Mutating a minibinder against a HigB family toxin

The starting design was a 92-residue minibinder that laid its second and third helices across the strands and short helices of a HigB family toxin, part of a type II toxin-antitoxin system from Betaproteobacteria. All structures and outcomes here came from computer predictions, not from laboratory measurements.

Target sequence: MRLIGRDKLKHPSPEALAWLTKWTAEVLVAQWKGPDDVFLQFPKAKVSQTGNFLFMVEDQQLELSLIVAFPQGIVLVNDLREILKNGS

Starting design: MNREARRLKRKFERFVRRFKRLRRRKKLSRDKREDLNEEFEYQRQLFFDVFAAYEAREDGKSNPEDIERILEFLEIIVEQIEDLIEELEEEQ

Here is the predicted structure of the unmutated complex.
């Protein structure tokens, strides 16, 4: 896949950064034709109500959100954010 | 707003209106209409999502190379909508 929006792939935790580096390498060589290919490679991935792909970054309470254009073969990093257990 | 982003948004809006007008006027088989509608709605929603991701990066902190690549992505989406318009124009 073409991966764009990598400016969001920053985190002070070395463990999270290592996960993101490995994830990036895997996405760059991936050829996803549809959502099933994503789930085959990343079984714990979820899809939001808007169709964004959501990845939990290890056990860091950190969520990676993607916009995936399967026909175009493009992945845009939308956001990398902390997930709070009790809301905000 | 970036001048290219404004240009792409106006082009997107114009192509969306043109597709909707042609879809209303053309006689399509049920299957063809459903296929074109699915792809059109996919690309239209994709444009909104990617444009929102662009807008979130207008804070002045974003890498200019990343902005440029997102604008290329928006242009690719608009070109796909144009291809759908051309396909619709070829129908009898």
């Amino acid at each position: 896949m073409r991966l764009i929006g990598r400016d969001k792939l920053k985190h002070p935790s070395p463990e999270a950064l290592a996960w993101l580096t490995k994830w990036t390498a895997e996405v760059l060589v991936a050829q996803w034709k549809g959502p099933d290919d994503v789930f085959l490679q990343f079984p714990k991935a979820k899809v939001s109500q808007t169709g964004n792909f959501l990845f939990m970054v290890e056990d860091q309470q950190l969520e990676l959100s993607l916009i995936v254009a399967f026909p175009q073969g493009i992945v845009l990093v939308n956001d990398l954010r902390e997930i709070l257990k009790n809301g905000s | 707003m970036n001048r290219e982003a404004r240009r792409l948004k106006r082009k997107f809006e114009r192509f969306v209106r043109r597709f909707k007008r042609l879809r209303r006027r053309k006689k399509l088989s049920r299957d063809k209409r459903e296929d074109l509608n699915e792809e059109f709605e996919y690309q239209r929603q994709l444009f909104f999502d990617v444009f929102a991701a662009y807008e979130a990066r207008e804070d002045g902190k974003s890498n200019p190379e990343d902005i440029e690549r997102i604008l290329e992505f928006l242009e690719i989406i608009v070109e796909q909508i144009e291809d759908l318009i051309e396909e619709l124009e070829e129908e009898q």

At the center, binder residues Leu46, Val50, Ile70 and Phe73 covered a hydrophobic patch formed by the target's Ile4, Ala69, Ile74 and Leu76. Around it, binder Tyr42 hydrogen-bonded to the backbone of target Val68 and Phe70, while binder Arg57 and Glu72 formed salt bridges. Each trial was made from, and compared with, the best design so far, called the parent sequence.

Trial 1 made Lys9Leu in the binder's first helix, where the lysine had no lasting contact with the target. The ranking stayed about level, and the mutation was not kept. Leucine found no partner either, as expected so far from the interface.

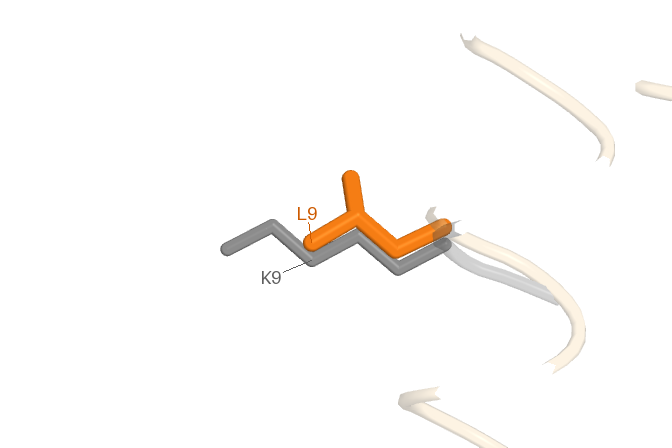
Lys9Leu, with no target residue near enough to draw; close-ups show the old side chain in gray, the new one in orange and target residues in blue. Only one of the repeated predictions is pictured each time, with dashes for its possible hydrogen bonds; the text follows the consensus of the predictions, so the two can differ.

Trial 2 tested Phe73Leu in the third helix, where the ring lay against target Ile4, Ala69, Ile74 and Leu76. Computed binding went down sharply. The variant could not be placed reliably on the target; in this parent sequence, a smaller side chain may have left the patch poorly covered.

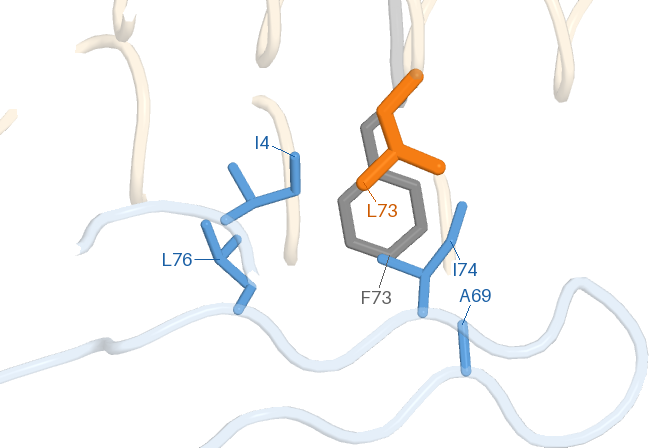
Phe73Leu beside target Ile4, Ala69, Ile74 and Leu76.

Trial 3 paired Glu72Phe with Phe73Gln, replacing both that ring and the glutamate that formed a salt bridge with target Arg2. The pair ranked far worse, with no dependable pose. Either the lost charge or a polar amide on the hydrophobic patch could have been responsible.

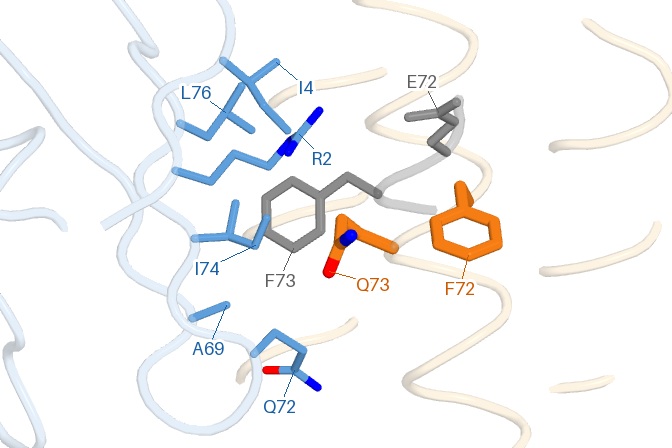
Glu72Phe and Phe73Gln with target Arg2, Ile4, Ala69, Gln72, Ile74 and Leu76.

In trial 4, Val50Trp enlarged a second-helix residue that rested on target Leu76. The modelled interface deteriorated badly, leaving the binder's position uncertain. Tryptophan was probably too bulky for the space that valine occupied.

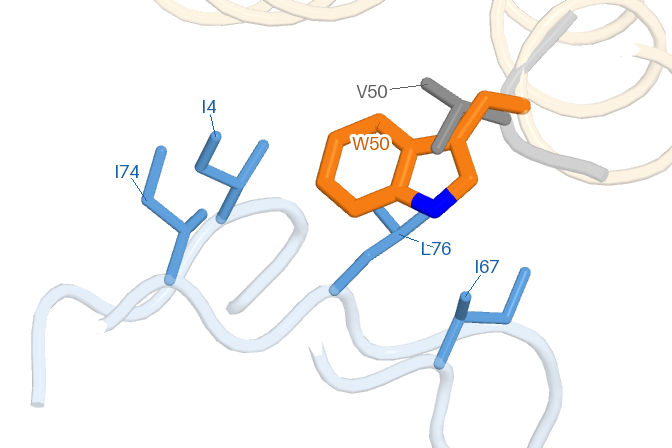
Val50Trp among target Ile4, Ile67, Ile74 and Leu76.

Trial 5, Glu72Ile, changed only the salt-bridge partner of target Arg2. It ranked far worse. No trustworthy pose emerged, but isoleucine cannot pair with arginine, which suggested that the charge mattered.

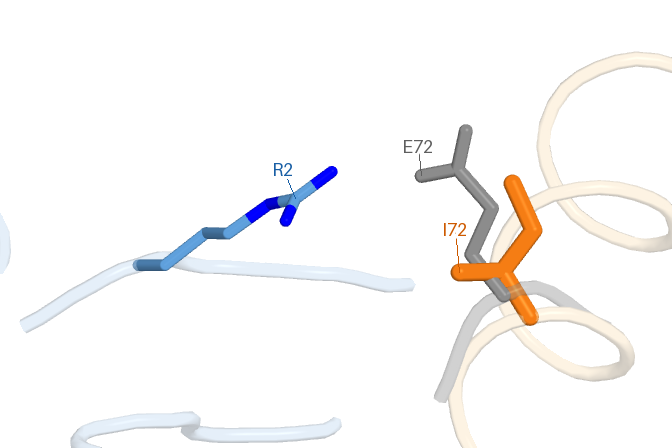
Glu72Ile next to target Arg2.

Trial 6 exchanged the ring on the hydrophobic patch for a flexible chain with Phe73Met. Computed binding fell steeply, and the arrangement of the complex was unresolved. Being hydrophobic was apparently not enough; the fit among the surrounding side chains probably counted too.

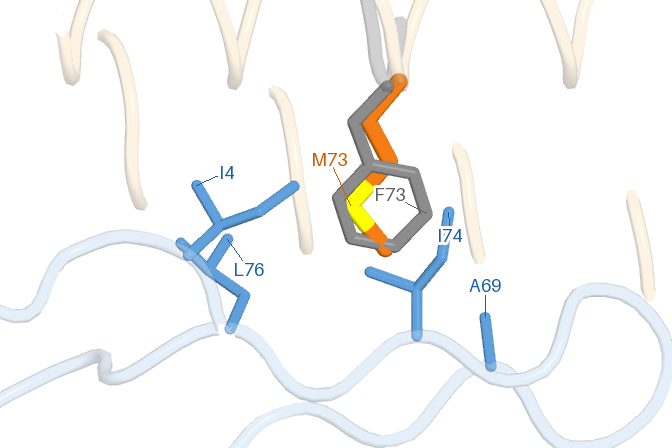
Phe73Met with target Ile4, Ala69, Ile74 and Leu76.

Trial 7 introduced Leu46Phe where the second helix touched target Ala69. The variant ranked far worse and had no reliable placement. A helix can approach alanine closely, so there may have been little room for a rigid ring.

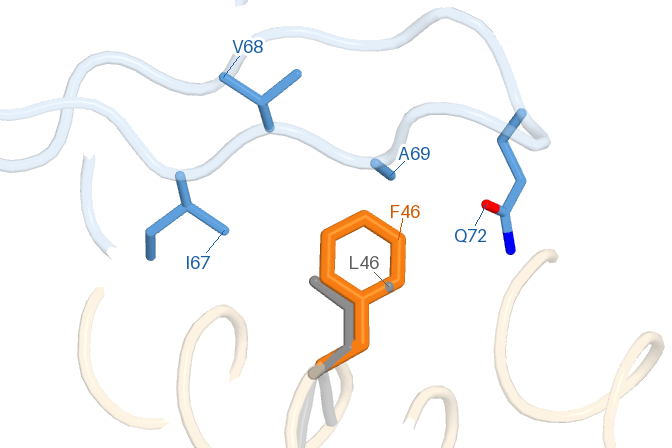
Leu46Phe, laid onto the parent sequence's pose, near target Ile67, Val68, Ala69 and Gln72.

In trial 8, Gln43Asp replaced a second-helix glutamine that hydrogen-bonded to target Gln72. A large drop in computed binding followed, with a pose too uncertain to read. The shorter, charged aspartate may have been unable to keep that bond.

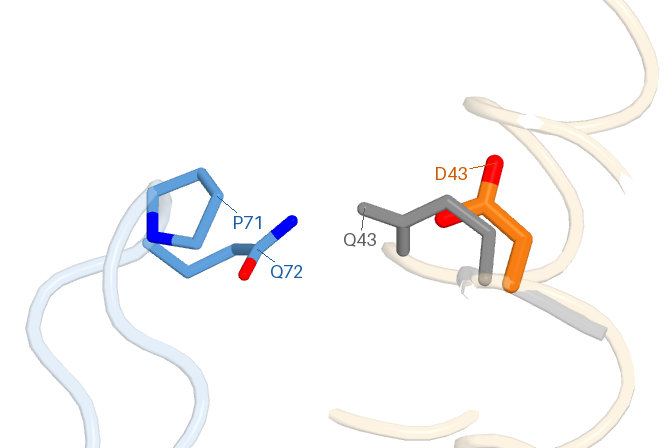
Gln43Asp beside target Pro71 and Gln72.

Trial 9 combined Arg57Tyr and Arg69Ile. Binder Arg57, in the second helix, had paired with target Asp7, leaned on Lys8 and hydrogen-bonded to the backbone of Gly5 and Val77. Binder Arg69, in the third, had touched target Ile4 and bonded to the Leu3 backbone, close to the positive Arg2. The modelled interface deteriorated severely, and no clear pose remained. Losing the polar network of Arg57 was a plausible cause, though this trial could not separate the mutations.

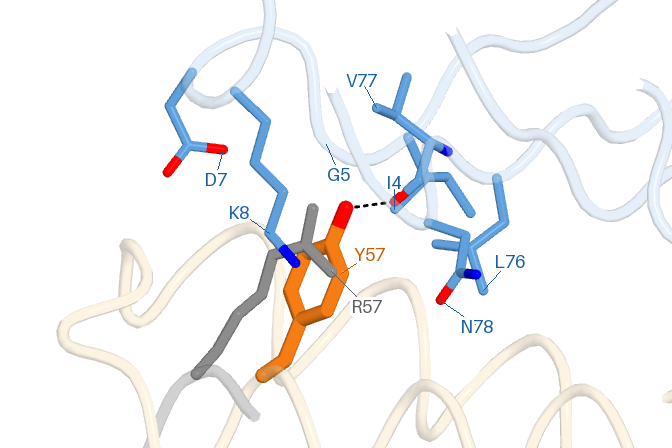
Arg57Tyr with nearby target residues, including Gly5, Asp7, Lys8 and Val77.

Trial 10 reversed a charge with Asp49Lys, at a second-helix position lying against target Ile67. Computed binding went up greatly, and the variant became the parent sequence. Lysine kept the Ile67 contact and added a hydrogen bond to the backbone of target Thr50, while binder Asp66 gained contact with target Gly5. The long side chain probably suited the site because its carbon stem could rest on isoleucine while its amine reached a backbone oxygen.

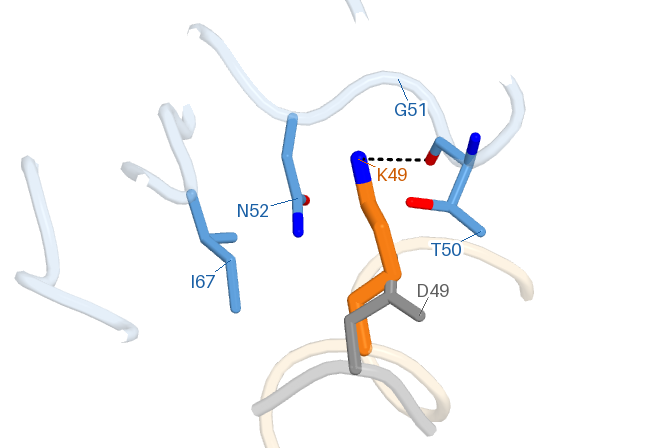
Asp49Lys with target Thr50, Gly51, Asn52 and Ile67.

Trial 11 made Arg57Thr alone, shortening the residue that engaged target Gly5, Asp7, Lys8 and Val77. It ranked far worse. Threonine merely grazed Lys8, and other contacts vanished too: binder Lys49 with target Thr50, binder Val50 with target Leu76, and binder Asp66 with target Gly5. The arginine seemed to be an anchor that held other parts of the binder in place.

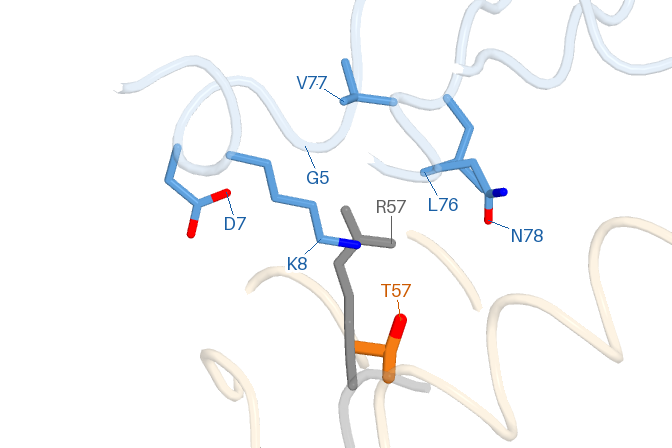
Arg57Thr with target Gly5, Asp7, Lys8, Leu76, Val77 and Asn78.

In trial 12, Arg69Glu reversed the charge of a residue that sat on target Ile4 near Arg2. The modelled interface improved, and the mutation joined Asp49Lys in the parent sequence. Glutamate still touched Ile4 and formed no new salt bridge, so the likely benefit was relief from repulsion between the two arginines.

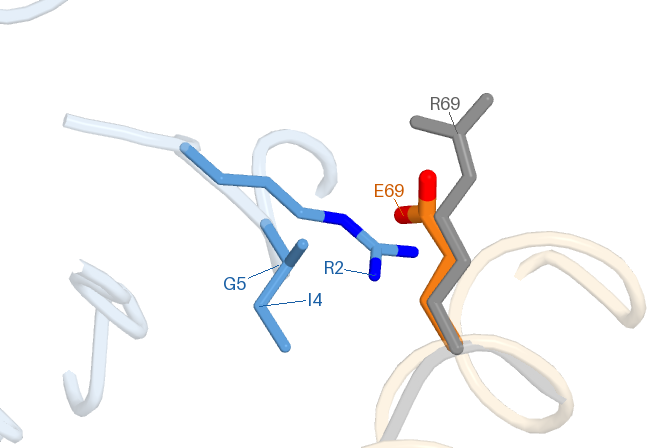
Arg69Glu near target Arg2, Ile4 and Gly5.

Trial 13 tried Ala56Arg at a second-helix position with no persistent target contact. Computed binding was essentially unchanged, so the parent sequence kept its alanine. The arginine hydrogen-bonded to target Asn78 and binder Arg57 no longer sat close to the charge of target Lys8, but binder Asp66 lost its bond to the backbone of target Asp7. These changes may have cancelled out.

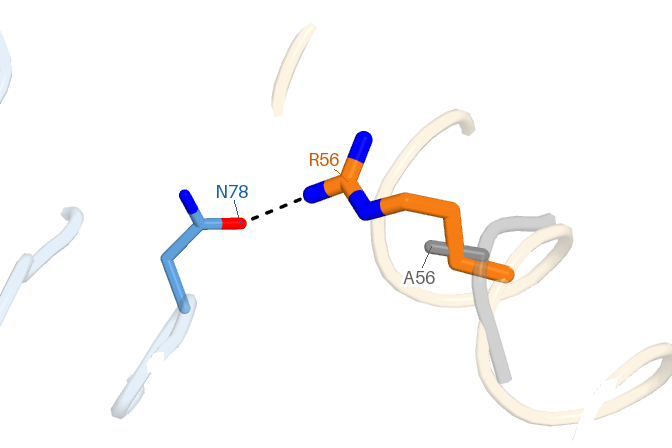
Ala56Arg beside target Asn78.

Trial 14 brought together Phe73Leu, on the hydrophobic patch, and Ile76Leu, at a third-helix residue resting on target Gln72. The pair ranked better, and both mutations entered the parent sequence. Binder Leu73 contacted target Ile4, Gln72 and Ile74, giving up Ala69 and Leu76, while the binder's own Leu76 only brushed target Gln72 and Ile74. These contacts did not readily explain the gain. Since Phe73Leu had ranked far worse in trial 2, its effect appeared to depend on the neighboring leucine, the earlier charge reversals, or both.

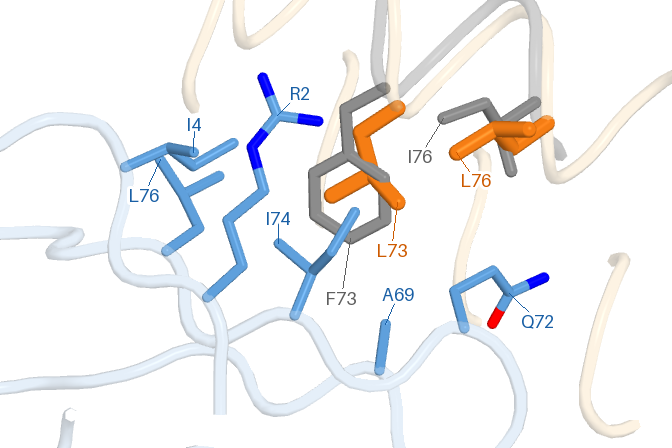
Phe73Leu and Ile76Leu with target Arg2, Ile4, Ala69, Gln72, Ile74 and Leu76.

Trial 15 combined Ala53Pro with Leu73Phe. The alanine had lightly touched target Ile67, Leu76 and Asn78, and the leucine had met target Ile4, Gln72 and Ile74. Computed binding went down heavily, and the complex had no credible pose. Proline inside the second helix was the likelier cause, since it breaks helical hydrogen bonding and phenylalanine had served in earlier designs, but neither mutation was tested alone here.

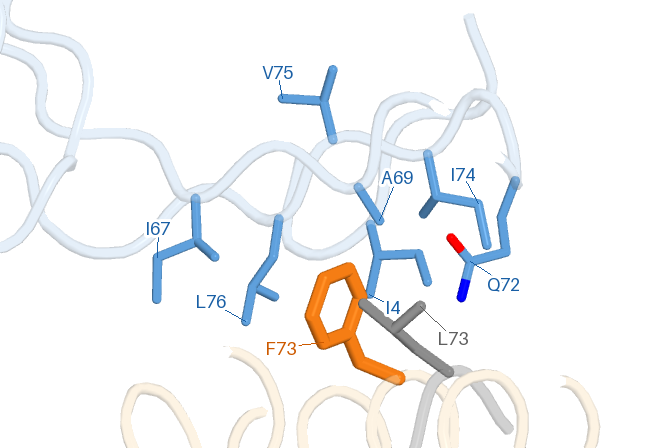
Leu73Phe among target residues including Ile4, Ala69, Gln72, Ile74 and Leu76.

In trial 16, Gln43Lys replaced the hydrogen-bond partner of target Gln72. The variant ranked worse. Lysine made no consistent target contact, and binder Tyr42 lost its bond to the backbone of target Val68. Binder Gln80 bonded to Gln72 instead and binder Arg57 settled against target Asp7, evidently without making up the loss. Together with trial 8, this suggested that a neutral amide suited the position better than either charge.

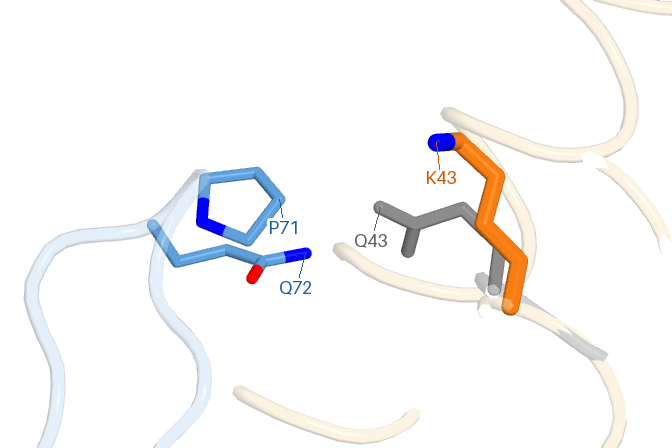
Gln43Lys beside target Pro71 and Gln72.

Trial 17 paired Glu72Asp, at the salt bridge to target Arg2, with Leu73Glu, at the residue touching target Ile4, Gln72 and Ile74. The modelled interface deteriorated greatly. Aspartate lost the salt bridge, and the new glutamate lay against the nonpolar Ile4 and Ile74. The hydrogen bonds from binder Tyr42 to target Val68 and from binder Gln43 to target Gln72 also disappeared. Both the shorter reach and a charge on the hydrophobic patch could have contributed.

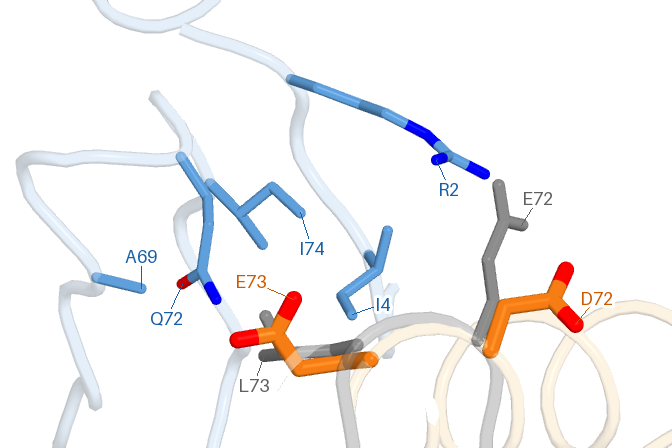
Glu72Asp and Leu73Glu with target Arg2, Ile4, Ala69, Gln72 and Ile74.

The best design overall came from trial 14 and carried Asp49Lys, Arg69Glu, Phe73Leu and Ile76Leu. It ranked far better than the start, and its interface was predicted with confidence.

Final design: MNREARRLKRKFERFVRRFKRLRRRKKLSRDKREDLNEEFEYQRQLFFKVFAAYEAREDGKSNPEDIEEILELLELIVEQIEDLIEELEEEQ

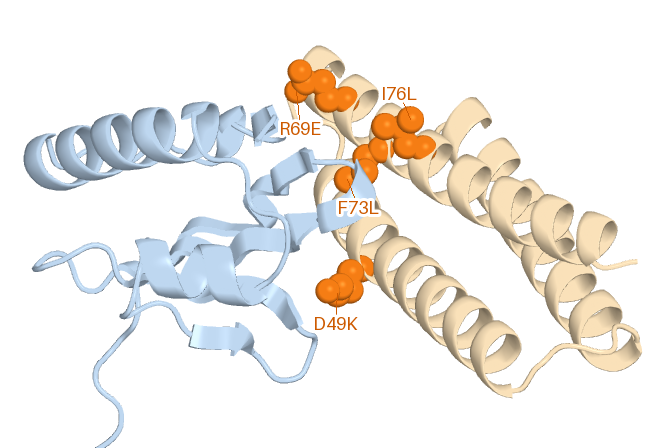
The final complex, with the target in pale blue, the binder in pale orange and side chains that differ from the start as orange spheres.

Against this target, the predictions favored a closely fitted hydrophobic center: binder Leu46 on target Ala69, binder Val50 and Ile70 on target Leu76, and a nonpolar residue at binder position 73 over target Ile4 and Ile74. Leucine served there only in the design that also carried Ile76Leu and both charge reversals.

Around that center, they favored polar side chains with enough reach. Binder Arg57 engaged target Asp7 and the Val77 backbone, binder Glu72 paired with target Arg2, binder Gln43 bonded to target Gln72, and binder Lys49 reached the backbone of target Thr50. At binder position 69, near target Arg2, glutamate was preferred to arginine. Binder Tyr42 and Asp66 also bonded to the target's backbone, though neither was mutated. The predictions argued against bulky rings at binder positions 46 and 50, a charge at 43, and losing the long charged side chains at 57 and 72. Less certainly, since they came only in paired mutations, polar residues at 73 and proline at 53 were also disfavored.